# A nanobody against an actinomycete acyl carrier protein

The target was an acyl carrier protein from Actinomycetes, possibly one domain of a longer chain: MAYSEKEILDGLAEIIDEIAGVPAAEVTPEKSFVDDLDIDSLSMVEIAVAAQDKFGVEIPDDQLKDLKTVQDVINYIQK

The starting binder was a nanobody (VHH): DVQLVESGGGLVQPGGSLRLSCAASESISGFLVMAWYRQGPGEQRELVAVITSGGETIYADSVKGRFTISRDNAKNMVYLLMSNLRPEDTAVYYCNRSSRGPWGQGTQVTVSS

A model of the two together, with the target as the first chain:
Amino acid sequence: MAYSEKEILDGLAEIIDEIAGVPAAEVTPEKSFVDDLDIDSLSMVEIAVAAQDKFGVEIPDDQLKDLKTVQDVINYIQK
Amino acid sequence: DVQLVESGGGLVQPGGSLRLSCAASESISGFLVMAWYRQGPGEQRELVAVITSGGETIYADSVKGRFTISRDNAKNMVYLLMSNLRPEDTAVYYCNRSSRGPWGQGTQVTVSS
Repeated sequence: MAYSEKEILDGLAEIIDEIAGVPAAEVTPEKSFVDDLDIDSLSMVEIAVAAQDKFGVEIPDDQLKDLKTVQDVINYIQK
Repeated sequence: DVQLVESGGGLVQPGGSLRLSCAASESISGFLVMAWYRQGPGEQRELVAVITSGGETIYADSVKGRFTISRDNAKNMVYLLMSNLRPEDTAVYYCNRSSRGPWGQGTQVTVSS
């Protein structure tokens, strides 16, 4: 594995804070982007693109719609 | 905070081209993303194009193949090259590093015959 779960969580928290204005401390694995973090669809696209760039992964649009929580994205990036 | 000033808009005929510019007051090389958005009359602001610090780009389906986003970190500029413009592209165009704002005045693009 190129990244640990903690490395991915920390990176996602920074990305979400910069793009969506959600404090990094609120970004925990169980949080839902929509229900818990109030992240809209525009912000999700920007977050996904930044994550692809940072972690060297590809997240196609049809896969992105299935990633509902921070943990879902962590799991996706780890492989 | 970084100041972003949009320019390059204008009145064009359908099928025409424009290049929008976004001038930043400080270095953009560390920004995770830069993006162009637009808001038509009575509509919500929508994402048009995104470019990452690594150069990855993504476009709204409605503009794919017609618009090109680019960034010039040395000049602190972000560009949107728009070609084959259509009346539905009429909007105020904004650049930003975040979809949350703050928003500048934008630059008006009007596509009308």

Binding was never measured; all structures and outcomes here came from computational prediction. Residues are numbered sequentially along each chain, not by an antibody scheme.

The site was mostly helical, with the target's hydrophobic Ile15, Ile19, Val45 and Val49 lying among its acidic Glu18, Glu46, Asp53 and Asp61. The binder's CDR1 loop met the target helix carrying Ile15 to Ala20, CDR2 covered target Val49 to Asp53, and CDR3 reached both helices. From the framework, binder Tyr37 hydrogen-bonded to target Glu46, and binder Leu47 rested on target Val45.

## 1. Leu32→Asp

The binder substitution Leu32→Asp, in CDR1, ranked worse than the starting design. The leucine had lain against target Ile15 and Glu18. The mutant could not be placed reliably, but a carboxylate would plausibly suit neither a hydrophobic neighbour nor an acidic one.

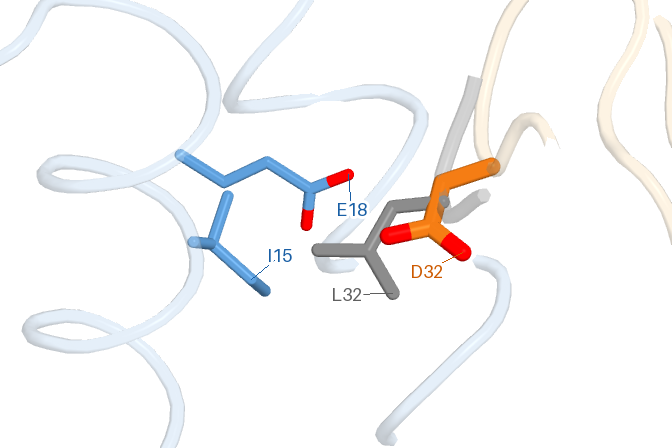
Leu32→Asp beside target Ile15 and Glu18, with the old side chain gray, the new one orange and target residues blue. The close-ups each come from a single predicted structure, whose polar contacts are dashed; the discussion ignores those that don't recur across predictions.

## 2. Val33→Pro

Val33→Pro, one position along, was predicted to diminish binding sharply. The valine had contacted target Ile19, and no dependable complex emerged with proline. Proline removes a backbone NH and restricts the chain, so it may have distorted the end of CDR1.

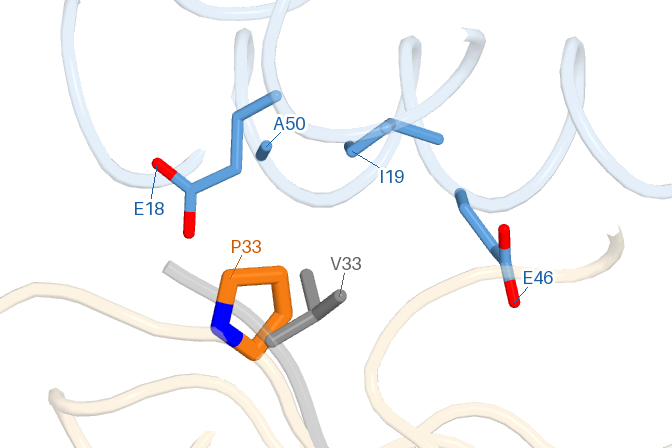
Val33→Pro laid onto the earlier pose, with target Glu18, Ile19, Glu46 and Ala50.

## 3. Ser98→His, Ser99→Asn and Arg100→Val

With Ser98→His, Ser99→Asn and Arg100→Val in CDR3, the nanobody was less likely to bind, by the model. Binder Ser98 and Arg100 had hydrogen-bonded to the backbone of target Ile19 and Ala20, respectively, and binder Ser99 to target Ser43 and Glu46. That network may have been disrupted, but the new pose was uncertain and no single substitution could be blamed.

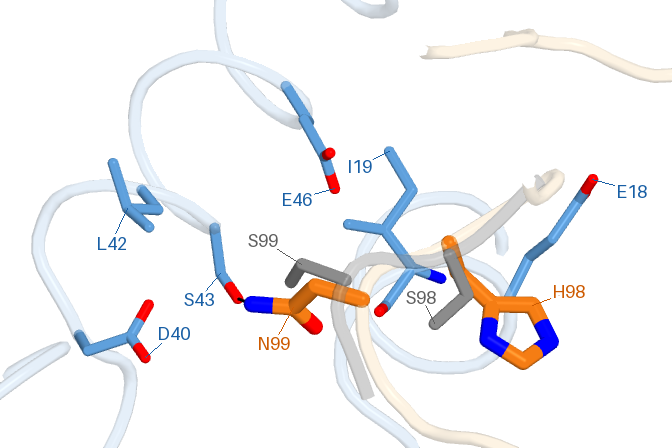
Ser99→Asn and Ser98→His near target Glu18, Ile19, Ser43 and Glu46.

## 4. Ser53→Tyr, Ser98→Arg and Arg100→Trp

Combining Ser53→Tyr in CDR2 with Ser98→Arg and Arg100→Trp in CDR3 gave a mutant that ranked far worse. Binder Ser53 had only grazed target Asp53, while the other two had held the target backbone. Crowding by the bulky replacements was a possible cause, though there was no trustworthy pose to confirm it.

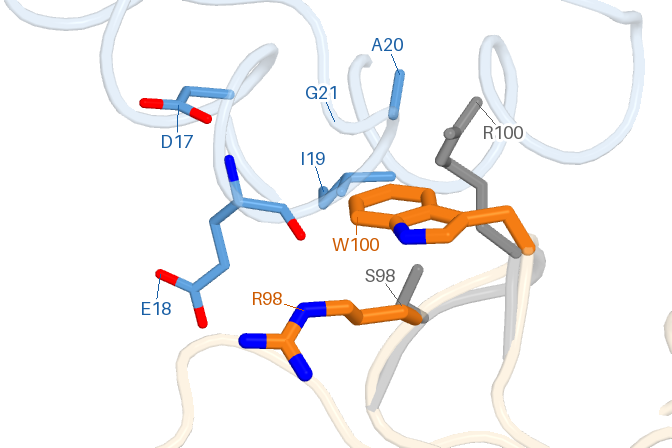
Arg100→Trp and Ser98→Arg laid onto the earlier pose, alongside target Asp17 to Gly21.

## 5. Gly54→Asn

Gly54→Asn in CDR2 was expected to hurt. The glycine had hydrogen-bonded to target Asp53 through its backbone. The mutant's placement was unresolved, but such a close backbone approach may be easiest without a side chain.

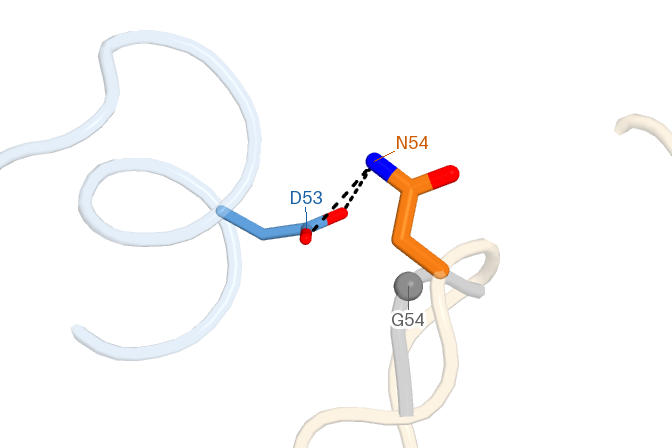
Gly54→Asn beside target Asp53.

## 6. Glu56→Ile

Glu56→Ile in CDR2 was predicted to boost binding, and this mutant became the working design. The glutamate had touched target Val49 and hydrogen-bonded to target Gln52, but its charge sat close to target Asp53. Isoleucine packed against all three. Relief of repulsion, together with the added packing, probably outweighed the lost hydrogen bond. Elsewhere, binder Ser98 exchanged its hydrogen bond to target Ile19 for a packing contact.

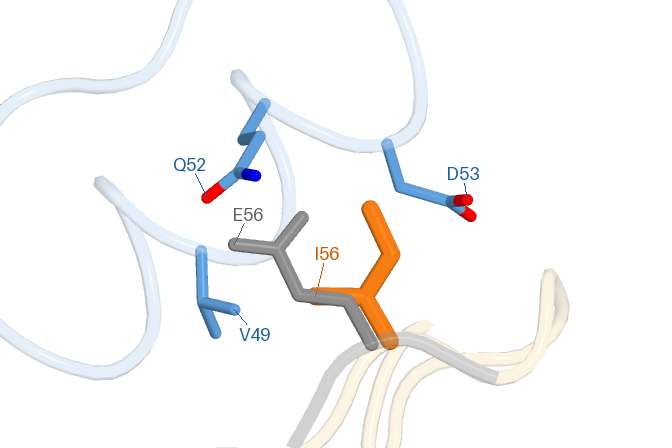
Glu56→Ile with target Val49, Gln52 and Asp53.

## 7. Gly30→Ser

Gly30→Ser in CDR1 left the ranking essentially unchanged and was not kept. Both residues merely brushed target Glu18, so the added hydroxyl apparently had little to do.

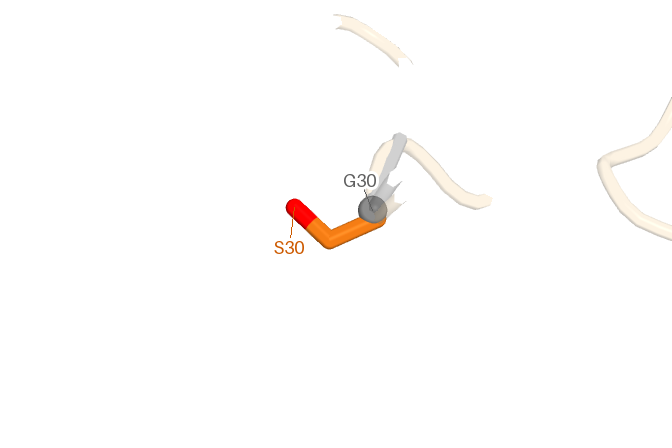
Gly30→Ser, with no target residue close enough to draw.

## 8. Ser53→His

Ser53→His in CDR2 came out about level with the working design and was set aside. In that design the serine hydrogen-bonded to target Asp53, which histidine scarcely reached. This particular bond therefore seemed dispensable.

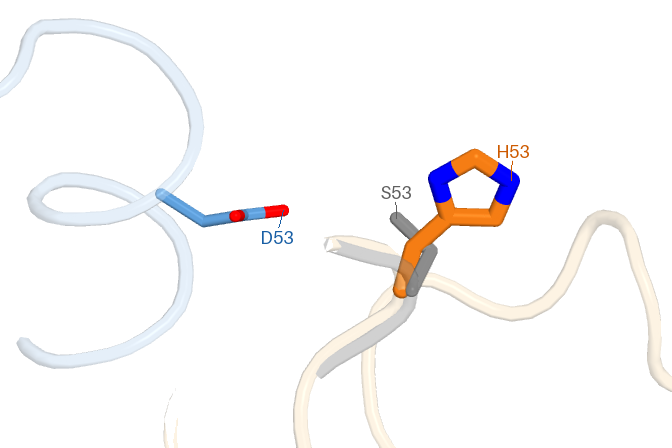
Ser53→His beside target Asp53.

## 9. Arg100→Asn

Arg100→Asn in CDR3 was expected neither to help nor to hurt, and arginine stayed. Each residue lay against target Ala20 and hydrogen-bonded to its backbone. Even on this acidic target, the contact seemed to need neither arginine's length nor its charge.

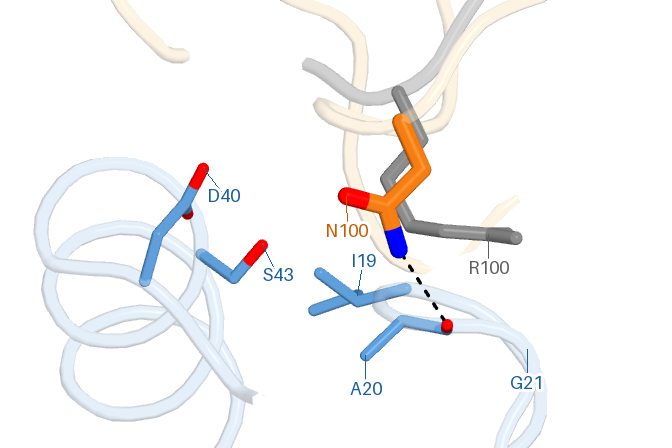
Arg100→Asn near target Ile19, Ala20 and Gly21.

## 10. Gly30→Gln, Phe31→His and Leu32→Ser

The CDR1 mutant carrying Gly30→Gln, Phe31→His and Leu32→Ser was inferior by the score. Binder positions 30 and 31 hardly engaged the target before or after. Ser32 kept a backbone hydrogen bond to target Glu18 and added one from its hydroxyl, but gave up leucine's packing on target Ile15 and Glu18.

Binder Val33 gained contact with target Ala50, while binder Ile56 left target Gln52 and binder Arg97 lost its salt bridge to target Glu18. The lost packing and salt bridge were plausible causes, although the substitutions were not separated.

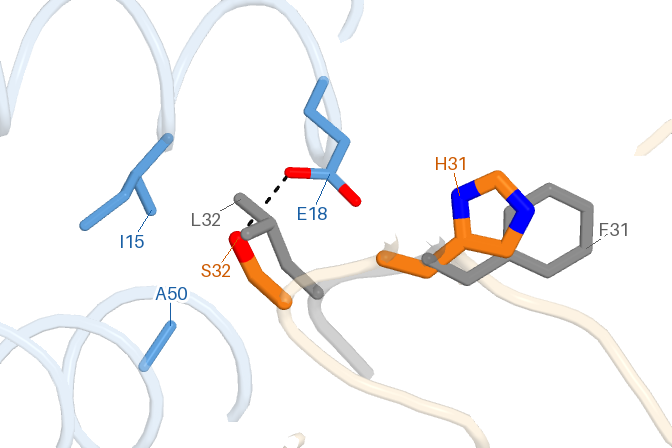
Leu32→Ser and Phe31→His with target Ile15, Glu18 and Ala50.

## 11. Phe31→Thr, Ile56→Thr and Arg100→Asn

Phe31→Thr, Ile56→Thr and Arg100→Asn, one in each CDR, were together predicted to diminish binding. Thr31 stayed peripheral, and Asn100, neutral on its own, still held target Ala20. Thr56 hydrogen-bonded to target Asp53 in place of isoleucine's broader packing, perhaps a poor trade. Binder Ser98 regained its bond to the target Ile19 backbone, but binder Ser53 lost its bond to target Asp53, and the Arg97 salt bridge broke again.

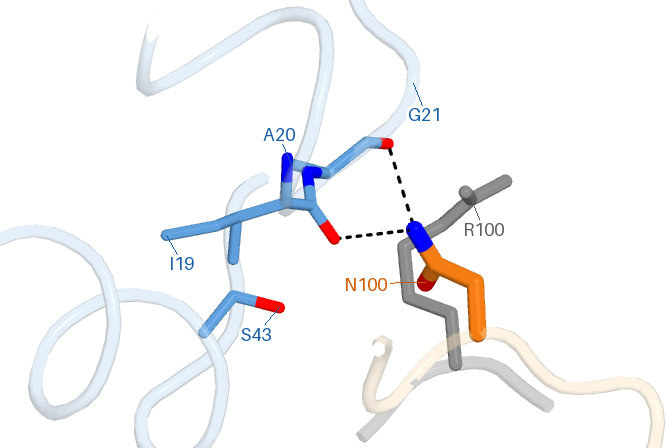
Arg100→Asn with target Ile19, Ala20, Gly21 and Ser43.

## 12. Ile58→Tyr, Ser99→Ala and Gly101→Ser

Ile58→Tyr in CDR2, with Ser99→Ala and Gly101→Ser in CDR3, was superior by the score, and all three entered the working design. Isoleucine had contacted only target Val49; tyrosine also reached target Val45 and Asp61, hydrogen-bonding to the latter. Ala99 gave up serine's contact with target Leu42 and its bonds to target Ser43 and Glu46. Position 101 made no lasting contact either way.

Binder Tyr37 now touched target Leu42, binder Val50 replaced Ile56 against target Val49, and binder Thr52 replaced Ser53 in bonding to target Asp53. Tyrosine's reach was an attractive explanation, but this mutant did not isolate it.

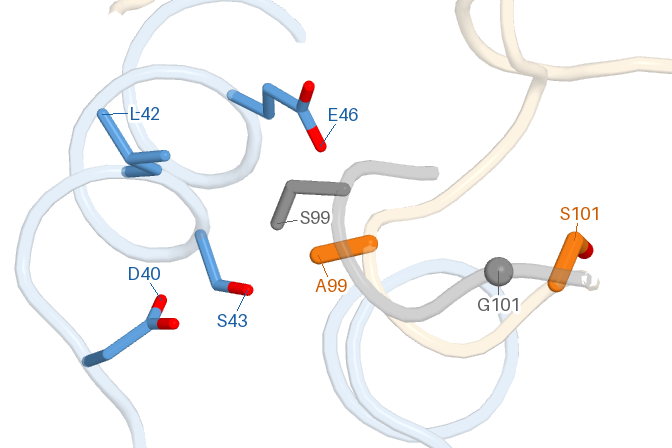
Ser99→Ala and Gly101→Ser with target Asp40, Leu42, Ser43 and Glu46.

## 13. Tyr58→Gly

Tyr58→Gly ranked far worse than the new working design. Glycine retained none of the ring's contacts with target Val45, Val49 and Asp61. This single substitution suggested that the tyrosine was a major anchor, although glycine may also have loosened the local backbone.

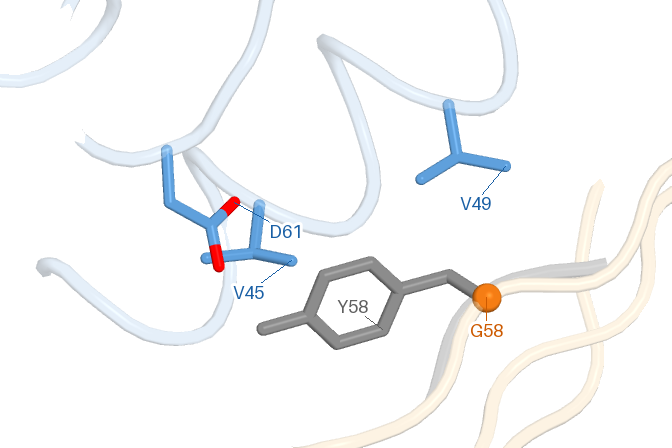
Tyr58→Gly with target Val45, Val49 and Asp61.

## 14. Ile56→Met

By the model, Ile56→Met made the nanobody less likely to bind. Both side chains lay against target Gln52 and Asp53, so the contacts did not explain the difference. Flexible methionine may be costlier to hold in place than β-branched isoleucine.

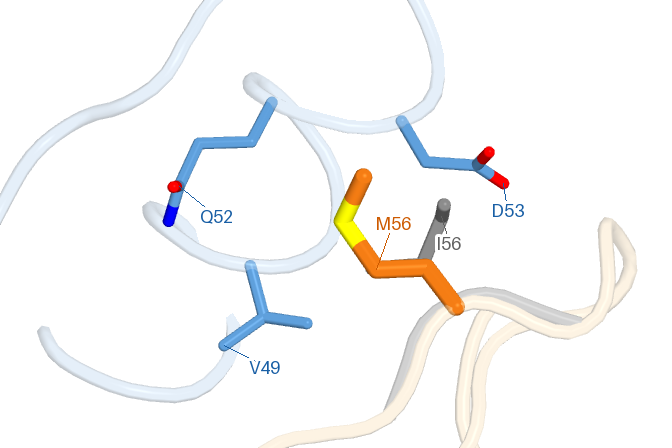
Ile56→Met near target Val49, Gln52 and Asp53.

## 15. Thr52→Ala, Gly54→Arg and Arg97→Lys

Thr52→Ala and Gly54→Arg in CDR2, plus Arg97→Lys in CDR3, were expected to hurt. Ala52 still touched target Asp53 but lost the hydrogen bond to it and the contact with target Val49. Arg54 kept the backbone bond to target Asp53 and added packing there, while Lys97 failed to reproduce the salt bridge with target Glu18.

Around target Asp61, binder Tyr58 lost its hydrogen bond, binder Lys64 formed a salt bridge, and the binder's own Asp61 brought a like charge close. Binder Leu32 replaced Val33 on target Ile19, and binder Tyr37 left target Leu42. Too much moved to single out a cause.

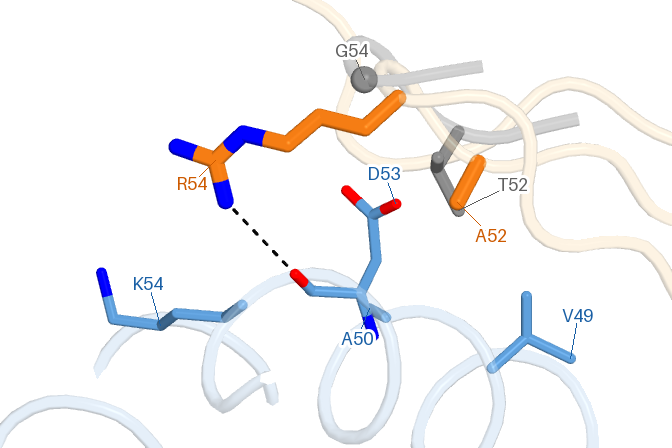
Thr52→Ala and Gly54→Arg with target Val49, Ala50, Asp53 and Lys54.

## 16. Thr52→His, Ser98→Tyr and Ala99→Ser

The mutant with Thr52→His, Ser98→Tyr and Ala99→Ser was markedly inferior by the score and had no reliable pose. Binder Thr52 had sat against target Val49 and Asp53, and binder Ser98 against target Ile19. Since Ala99→Ser only restored the starting residue, crowding by the two new rings seemed the likelier problem.

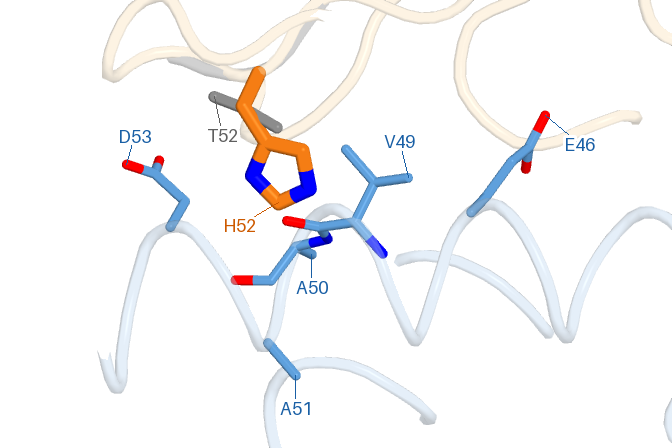
Thr52→His laid onto the earlier pose, near target Glu46, Val49, Ala50 and Asp53.

## 17. Gly30→Ser, Gly54→Arg and Ile56→Asn

Together, Gly30→Ser, Gly54→Arg and Ile56→Asn were predicted to diminish binding greatly. Ser30 remained marginal. Arg54 exchanged the backbone bond to target Asp53 for packing and a salt bridge, and Asn56 hydrogen-bonded to the same aspartate while losing isoleucine's packing. In CDR3, Ala99 gained contacts with target Leu42 and Glu46, and Arg100 lost one with target Gly21. The new polar interactions apparently could not replace the original fit of CDR2.

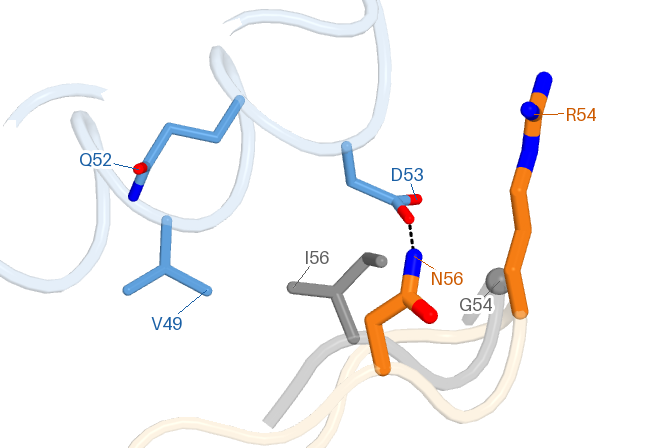
Ile56→Asn and Gly54→Arg with target Val49, Gln52 and Asp53.

## 18. Leu32→Trp

With Leu32→Trp in CDR1, binding was much less likely, by the model. Tryptophan preserved leucine's contacts with target Ile15 and Glu18 and also reached target Lys54, so no lost contact accounted for the drop. The indole may simply have been too large to sit comfortably.

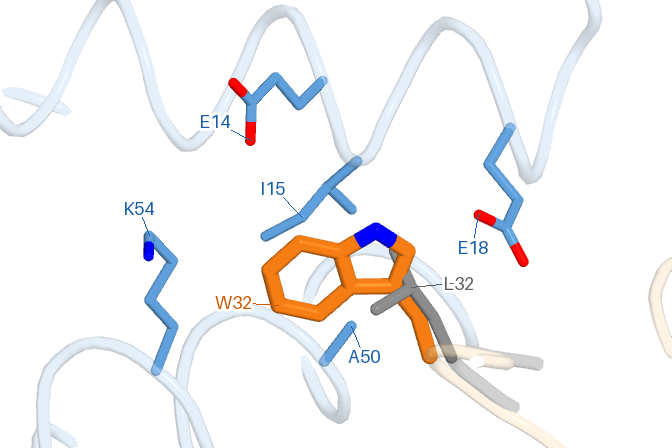
Leu32→Trp among target Glu14, Ile15, Glu18, Ala50 and Lys54.

## 19. Gly54→Arg

Gly54→Arg alone ranked worse than the working design. Arginine lay against target Asp53, formed a salt bridge with it and hydrogen-bonded to its backbone. However, the bond from the binder's own backbone disappeared, as did the contact of binder Ile56 with target Gln52. Every mutant that replaced Gly54 had fared worse, even one that kept that bond, suggesting that the loop favored glycine's small size or conformational freedom.

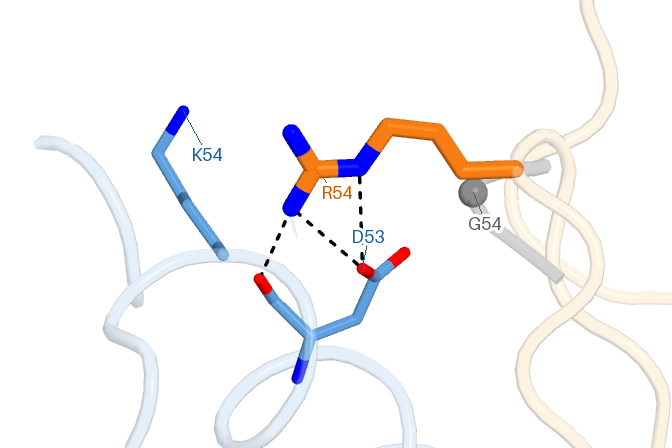
Gly54→Arg beside target Asp53 and Lys54.

## The final design and what the target favors

The best design was mutant 12, which carried Glu56→Ile, Ile58→Tyr, Ser99→Ala and Gly101→Ser: DVQLVESGGGLVQPGGSLRLSCAASESISGFLVMAWYRQGPGEQRELVAVITSGGITYYADSVKGRFTISRDNAKNMVYLLMSNLRPEDTAVYYCNRSARSPWGQGTQVTVSS

It ranked far better than the start, and its interface was predicted with moderate confidence.

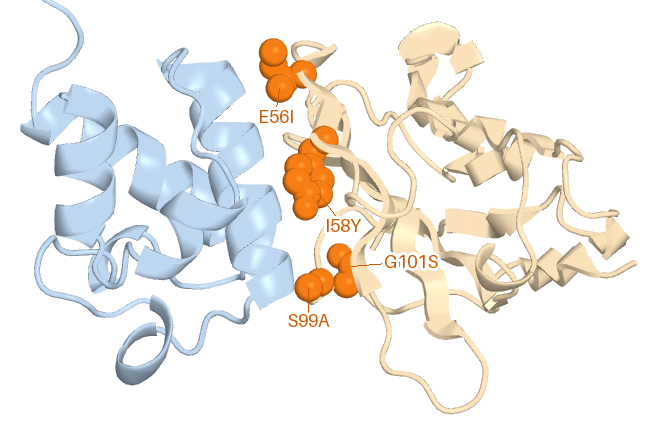
The final complex, with the target pale blue, the binder pale orange and side chains that differ from the start as orange spheres.

The predictions favored close packing over added charge, despite the acidic site. In CDR2, that meant a compact hydrophobe, isoleucine, at position 56 against target Gln52 and Asp53, and a tyrosine at 58 spanning target Val45, Val49 and Asp61. Glycine was preferred at 54, where its backbone bonded to target Asp53. In CDR1, the aliphatic Leu32 and Val33 suited target Ile15 and Ile19.

Binder Thr52, bonded to target Asp53, and binder Arg97, paired with target Glu18, also looked worth keeping, though they were changed only in combinations. Binder Tyr37, Leu47 and Val50 made contacts but were never varied. Positions 30, 53 and 100 each tolerated a polar replacement.

The predictions disfavored acidic side chains beside the target's carboxylates, proline at 33, a much larger residue at 32 and removal of the side chain at 58. They also went against mutants that traded hydrophobic packing at 32 or 56 for an extra hydrogen bond.